Designing a nanobody against a bacterial phosphohistidine phosphatase

The target is a bacterial phosphohistidine phosphatase: MRTLIVLRHAKAAQVPGLADRDRPLTERGERDAGRVGDEIRALGYEPDLVLCSPSLRTRRTAELAFPDRSVSFERDIYEAYADDLLALVRLQDPEAETLVLCGHNPGVHELALGLAGGDYGFRPGAFAVIQTGSAWVDLWPGEGRLVTHWDPKQA

Our starting nanobody, numbered sequentially rather than by an antibody scheme: QVQLQESGGGLVQPGGSLRLSCAASGRTLSFSIKSWFRQAPGKEREFVAVAASSGDSAFYADSVQGRFTVSRDDAKNTVYLQMNSLKPEDTAVYYCAIYDYYSDDDVDTYWGQGTQVTVSS

Co-folded model of the target and the binder:
């Protein structure tokens, strides 16, 4: 059994003139990122690896949610489409049982829906817990099962 | 106000084809995910296909892979589902759903009314 947690970065500030990749979390976004980590731990998941876009908003989300976990900063996640995200997941260590993928909409929402379906939105700080019996290299659209989804506005 | 209108459903023999359309009215939803779901009598609504924002990319449920093709025309605010090699198991009400990401704070979700597809001898 393998678990993929698909995570959208928490709420980021709009700062006129600032490059998109440098947008920081808002104060609410920082609080929500901590809540994301707490909720994932309360569900009983501890990631073996966090795959994270290198943008400030995704990096800060991962740091606040998973302060003691290995994070791999993957340039290819930044504004990636769902098929690129799936390709990255398929390349991961076959011994890793729990992965977090921290990225951006619409790509992360498209990936979650493509793997496991469901009828939920994906607001800043939302995550979906998806389980599969497949090895990572064999993961294919439609092969996941949605265990749950969560976002900070639900809480 | 965004409204969705599905069309193209009907009765078809096994092995036949249908093309569903879902037109959105109101404002343009080019920054959105467009998808198809279906619900058979007495069953939960299930995912069918999603048209990825990249334009040419799509994801499909296992049960329809290789038989169904989703596409989108963002200029017409419309998503399509081409259904080939239809089986009795494909009998369901088909819904389009649109997830609109215009606002960073919220995702607006819009559902169509559904269109019936019946595959029988």
């Amino acid at each position: 059994m393998r678990t993929l947690i698909v995570l959208r970065h928490a709420k980021a500030a709009q700062v006129p003139g600032l490059a998109d990749r440098d947008r920081p979390l808002t104060e609410r976004g920082e609080r929500d990122a901590g809540r994301v980590g707490d909720e994932i731990r309360a569900l009983g998941y501890e990631p073996d690896l966090v795959l994270c876009s290198p943008s400030l908003r995704t990096r800060r989300t991962a740091e606040l949610a998973f302060p003691d976990r290995s994070v791999s900063f993957e340039r290819d996640i930044y504004e990636a489409y769902a098929d690129d995200l799936l390709a990255l997941v398929r390349l991961q260590d076959p011994e890793a049982e729990t992965l977090v993928l921290c990225g951006h909409n619409p790509g992360v929402h498209e990936l979650a829906l493509g793997l496991a379906g469901g009828d939920y939105g994906f607001r800043p700080g939302a995550f979906a817990v998806i389980q599969t019996g497949s090895a990572w290299v064999d993961l294919w659209p439609g092969e996941g099962r949605l265990v749950t989804h969560w976002d900070p506005k639900q809480a | 106000q965004v409204q969705l209108q599905e069309s193209g459903g009907g009765l078809v023999q096994p092995g036949g084809s249908l093309r569903l359309s879902c037109a959105a009215s109101g404002r343009t939803l080019s920054f959105s995910i467009k998808s198809w779901f279906r619900q058979a009598p007495g069953k939960e609504r299930e995912f069918v296909a999603v048209a990825a924002s990249s334009g040419d990319s799509a994801f499909y449920a296992d049960s329809v892979q290789g038989r169904f093709t989703v596409s989108r025309d963002d200029a017409k605010n419309t998503v399509y589902l081409q259904m080939n090699s239809l089986k009795p198991e494909d009998t369901a009400v088909y819904y389009c759903a649109i997830y609109d990401y215009y606002s960073d704070d919220d995702v607006d979700t819009y559902w169509g009314q559904g269109t019936q597809v019946t595959v029988s001898s």

Every structure and binding outcome here is a computer prediction, not a measurement.

Candidate 1. We begin with Tyr101Ser, in the nanobody's CDR3, which is predicted to impair binding relative to the starting design, our reference. The tyrosine lies against the target's Asn105, Pro106 and His109, and hydrogen-bonds to that histidine. Serine keeps a hydroxyl but has neither the ring nor the reach, and the complex can no longer be modelled with confidence. We keep the tyrosine.

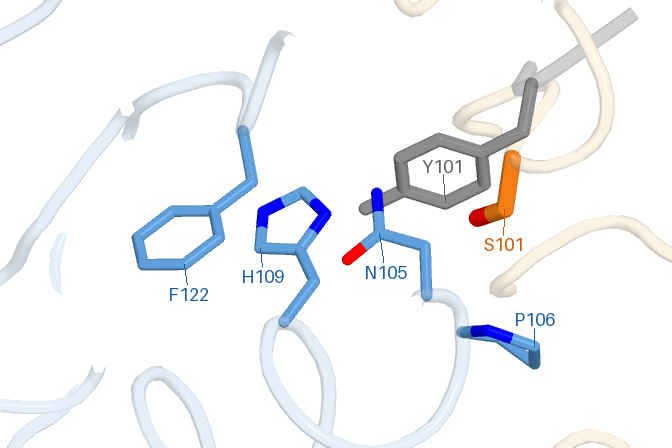
Tyr101Ser is shown with the old side chain in gray, the new one in orange, and the target's Asn105, Pro106, His109 and Phe122 in blue. Only one of the repeated predictions is pictured each time, with dashes for its possible hydrogen bonds; only those that persist from model to model count as bonds in the text.

Candidate 2. At the same position, Tyr101Arg also underperforms in silico. Arginine is long and can donate hydrogen bonds, yet again no reliable binding arrangement emerges. A flexible, charged chain seems a poor substitute for a flat ring against the target's Pro106 and His109, so the reference stands.

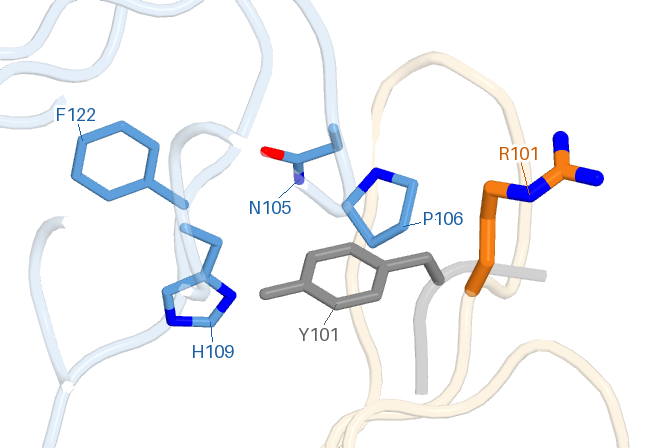
Tyr101Arg appears beside the target's Asn105, Pro106, His109 and Phe122.

Candidate 3. Now we move to CDR1, where Ile33Thr makes the modelled interaction much stronger. Isoleucine rests on Pro106, His109 and Glu110, along a target helix. Threonine touches just Glu110 and hydrogen-bonds to it. A smaller, polar side chain plausibly suits the neighborhood of a carboxylate better than a hydrocarbon does. This candidate becomes the reference.

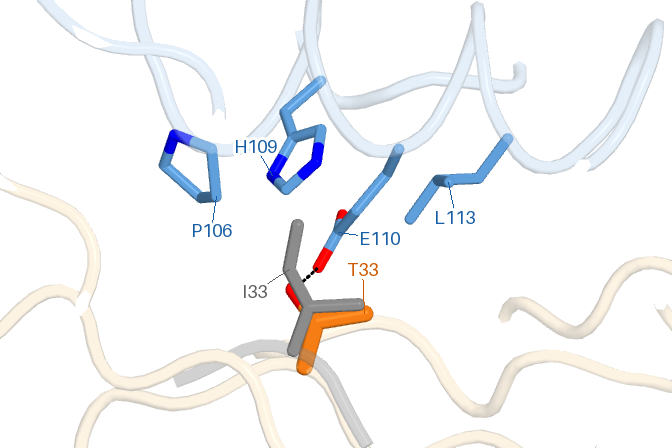
Ile33Thr is drawn with the target's Pro106, His109, Glu110 and Leu113.

Candidate 4. In CDR2, Ser53Thr is predicted to be tolerated, with no real gain or loss. Both residues touch the target's Pro106 and hydrogen-bond to its Glu110 through backbone and side chain alike. The extra methyl group apparently adds nothing, and we stay with serine.

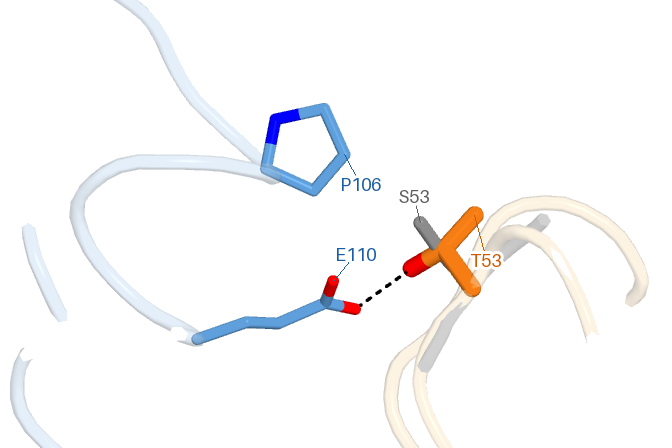
Ser53Thr is shown with the target's Pro106 and Glu110.

Candidate 5. Next door, Ser54Phe gives a poorer predicted binder. You might expect a ring to pair well with the target's Tyr81, but serine already touches that residue and phenylalanine finds no new partner. The nanobody's Asp104 even gains a salt bridge to the target's Arg8, so the contacts don't explain the decline. We leave this replacement behind.

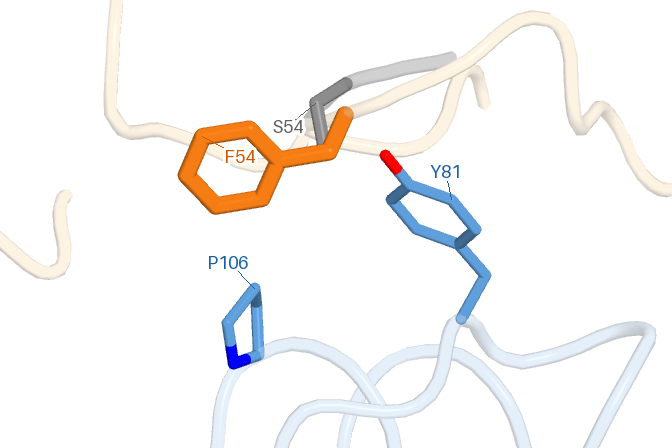
Ser54Phe appears with the target's Tyr81 and Pro106.

Candidate 6. Back in CDR3, the modelled interaction gets weaker with Tyr101Thr. Threonine reaches the target's Asn105 but lets go of Pro106 and His109. Neighbors adjust: the nanobody's Thr33 moves its hydrogen bond from Glu110 to His109, and its Tyr99 leaves the target's Leu113. Taken with serine and arginine, this suggests that position 101 needs an aromatic ring bearing a well-placed hydroxyl. Tyrosine stays.

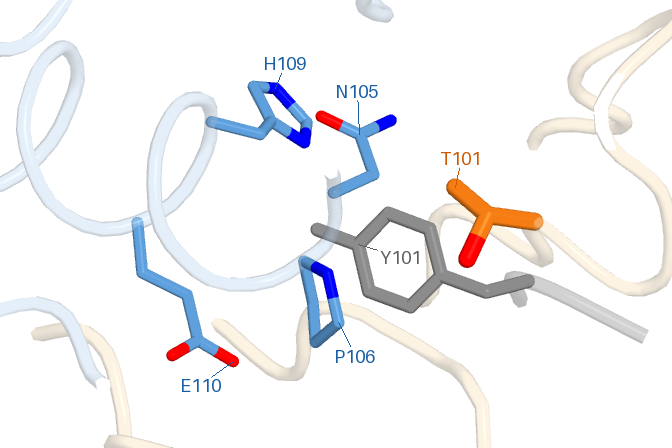
Tyr101Thr is drawn with the target's Asn105, Pro106, His109 and Glu110.

Candidate 7. Thr33His is predicted to be severely damaging. Threonine sits against the target's Glu110 and hydrogen-bonds to it, whereas histidine leaves the nanobody without a dependable placement. Histidine can form hydrogen bonds too, so the likely difficulty is fitting its ring into this space. We retain threonine.

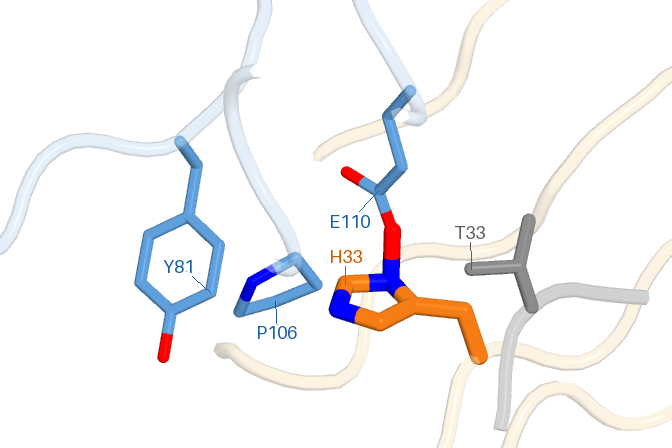
Thr33His is shown among the target's Tyr81, Pro106 and Glu110.

Candidate 8. With Thr33Ser, predicted binding is essentially unchanged. Serine still touches the target's Glu110, as the nanobody's Tyr101 now does too, but the hydrogen bond from position 33 is gone. That particular bond therefore looks dispensable. What threonine and serine share, unlike isoleucine and histidine, is a small polar side chain. The reference keeps Thr33.

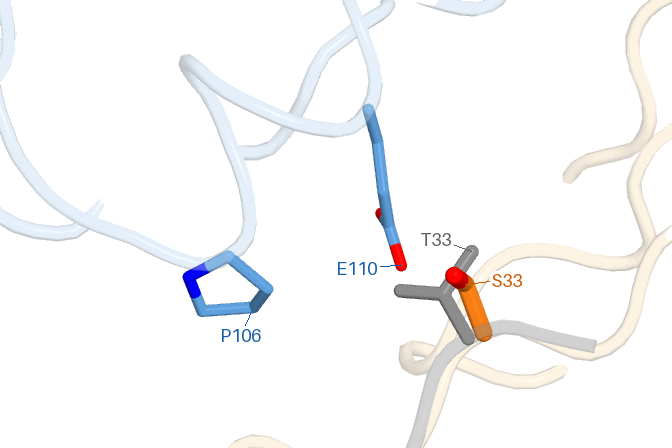
Ser is drawn with Thr at position 33 for Thr33Ser, beside the target's Pro106 and Glu110.

Candidate 9. Ala52Leu, in CDR2, outperforms the reference in silico. Alanine only grazes the target's Glu110, while leucine settles against Ala82, Asp83 and Glu110, spanning two helical segments. It probably fills space that alanine leaves empty, which would outweigh the loss of contact between the nanobody's Phe37 and the target's Gly118. Our new reference carries Thr33 and Leu52.

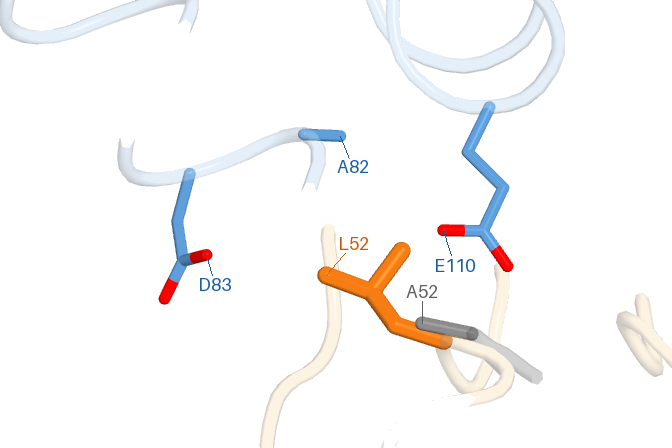
Ala52Leu appears with the target's Ala82, Asp83 and Glu110.

Candidate 10. In CDR3, Tyr99Leu is a far poorer predicted binder. Tyrosine covers the target's His109 and Leu113, and leucine holds only His109. Nearby, the nanobody's Tyr101 stops resting on His109, and its Val107 leaves the target's Phe122. The broad ring may both cover the helix and support the rest of the loop, so we keep it.

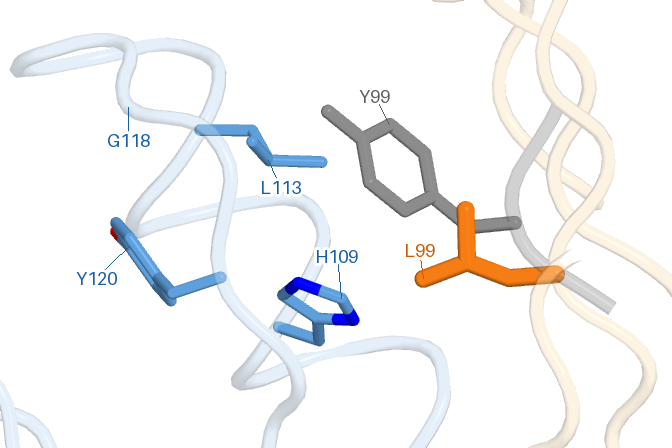
Tyr99Leu is shown with the target's His109, Leu113, Gly118 and Tyr120.

Candidate 11. Ser53Leu is predicted to impair binding. Leucine touches the target's Pro106 and preserves the backbone hydrogen bond to Glu110, but it cannot make the side-chain one. The nanobody's Asp104 also loses its salt bridge to the target's Arg23. Since threonine is tolerated here, a small side chain with a hydroxyl seems to be what matters. Ser53 remains.

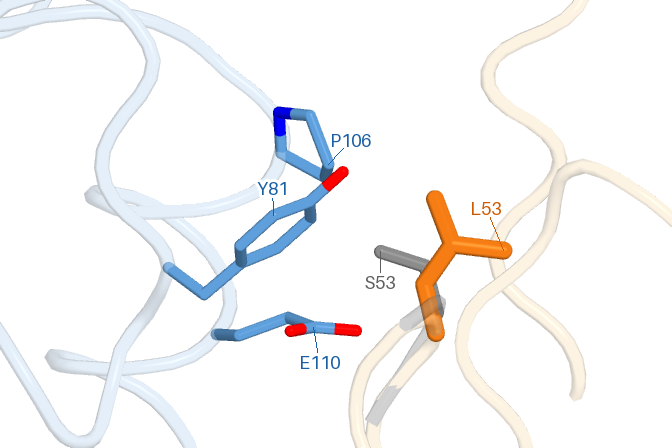
Ser53Leu is drawn with the target's Tyr81, Pro106 and Glu110.

Candidate 12. Tyr99Met underperforms by a wide margin in silico. Methionine contacts the target's Leu113 and Asp119 but gives up His109, and the nanobody's Val107 again loses Phe122. New contacts elsewhere, including a hydrogen bond from framework Gln65 to the target's Trp140, do not compensate. Hydrophobicity alone appears insufficient at position 99, and the reference is unchanged.

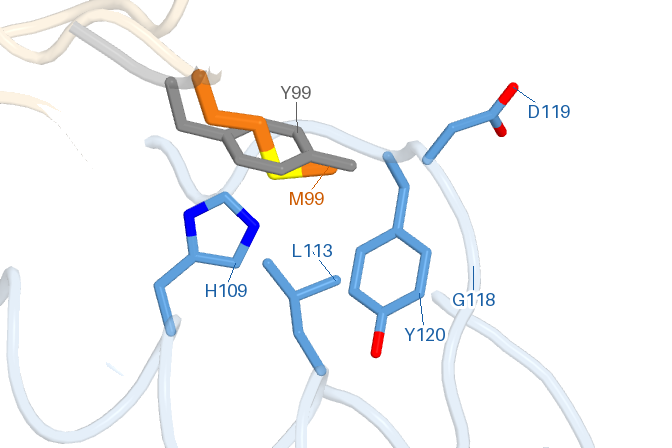
Tyr99Met appears among the target's His109, Leu113, Gly118, Asp119 and Tyr120.

Candidate 13. In CDR2, Ser57Arg leaves the modelled interaction about as strong as before. Serine hydrogen-bonds to the target's Asp83. Arginine forms salt bridges with Asp83 and Asp84 and leans on Tyr81. That looks attractive, but the cost of shedding water and fixing a long side chain may cancel the benefit. We do not adopt it.

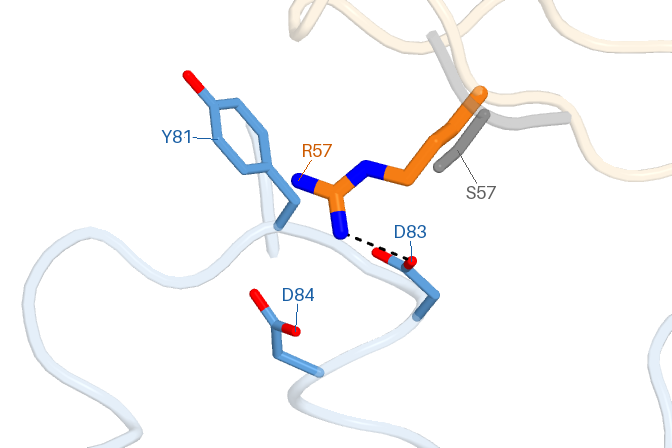
Ser57Arg is shown with the target's Tyr81, Asp83 and Asp84.

Candidate 14. Leu52Phe is predicted to be damaging. The ring keeps the target's Glu110 and reaches Gly114, but abandons Ala82 and Asp83. The nanobody's Phe47 loses Gly114, and its Phe59 trades Ala82 for Gly142. Alanine seems too small for this site and phenylalanine too bulky or rigid, so leucine stays.

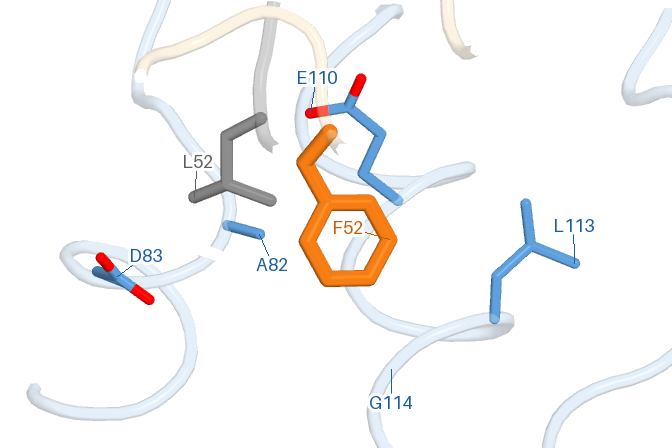
Leu52Phe is drawn with the target's Ala82, Asp83, Glu110, Leu113 and Gly114.

Candidate 15. In CDR1, Phe31His is predicted to improve binding. Phenylalanine rests on the target's Pro106, whereas histidine only brushes Asn105 and Pro106. The nanobody's Thr33 now touches and hydrogen-bonds to His109, and its Phe37 regains Gly118. Meanwhile, its Leu52 loses Ala82, Tyr101 loses Pro106, and Ser57 loses its bond to Asp83. The benefit may come from this resettling, though the contacts give no clear answer. We carry His31 forward.

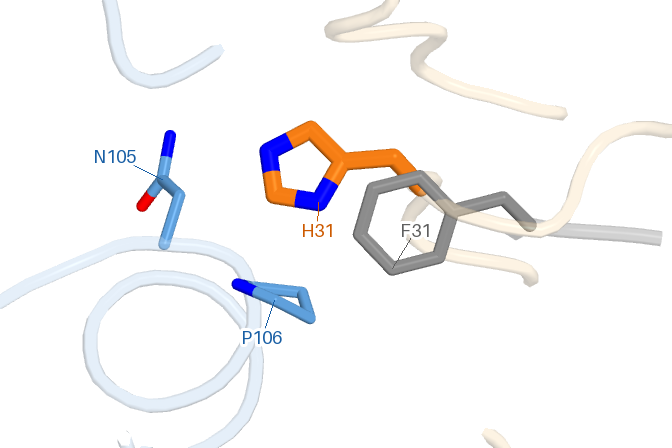
Phe31His appears beside the target's Asn105 and Pro106.

That brings us to the best design, which combines Phe31His, Ile33Thr and Ala52Leu. It is a far better predicted binder than the start, and its interface is modelled with confidence.

Here is its sequence: QVQLQESGGGLVQPGGSLRLSCAASGRTLSHSTKSWFRQAPGKEREFVAVALSSGDSAFYADSVQGRFTVSRDDAKNTVYLQMNSLKPEDTAVYYCAIYDYYSDDDVDTYWGQGTQVTVSS

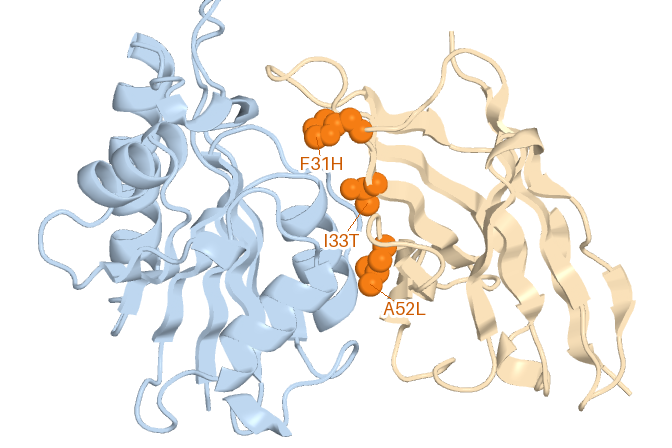
The whole final complex is shown with the target in pale blue, the nanobody in pale orange, and the side chains that differ from the start as orange spheres.

So what does this target want? The predictions favor a binder built around the target helix that carries His109, Glu110 and Leu113. They favor tyrosines at nanobody positions 99 and 101, both lying against His109. In the final model, Tyr99 also hydrogen-bonds to the target's Asp119, and Tyr101 to His109 and the backbone of Phe122. Positions 33 and 53 do best with serine or threonine, close to His109 and Glu110. Position 52 prefers a medium aliphatic side chain, leucine, against Asp83, and the rim at position 31 prefers histidine to phenylalanine.

Around this core, the nanobody's Phe37, Phe47 and Phe59 cover a glycine-rich stretch of the target, and its Arg45 pairs with Asp119. The acidic CDR3 residues meet basic partners on the target: Asp104 with Arg8 and Arg23, Asp105 with Lys11, and Asp106 with Arg123 and Lys153. None of these positions is varied here, so their importance is inferred from the structure alone.

The predictions argue against giving up either tyrosine for a non-aromatic residue, placing bulk at position 33, using leucine at 53, or putting phenylalanine at 52 or 54. And as Ser57Arg shows, added salt bridges need not make a better predicted binder.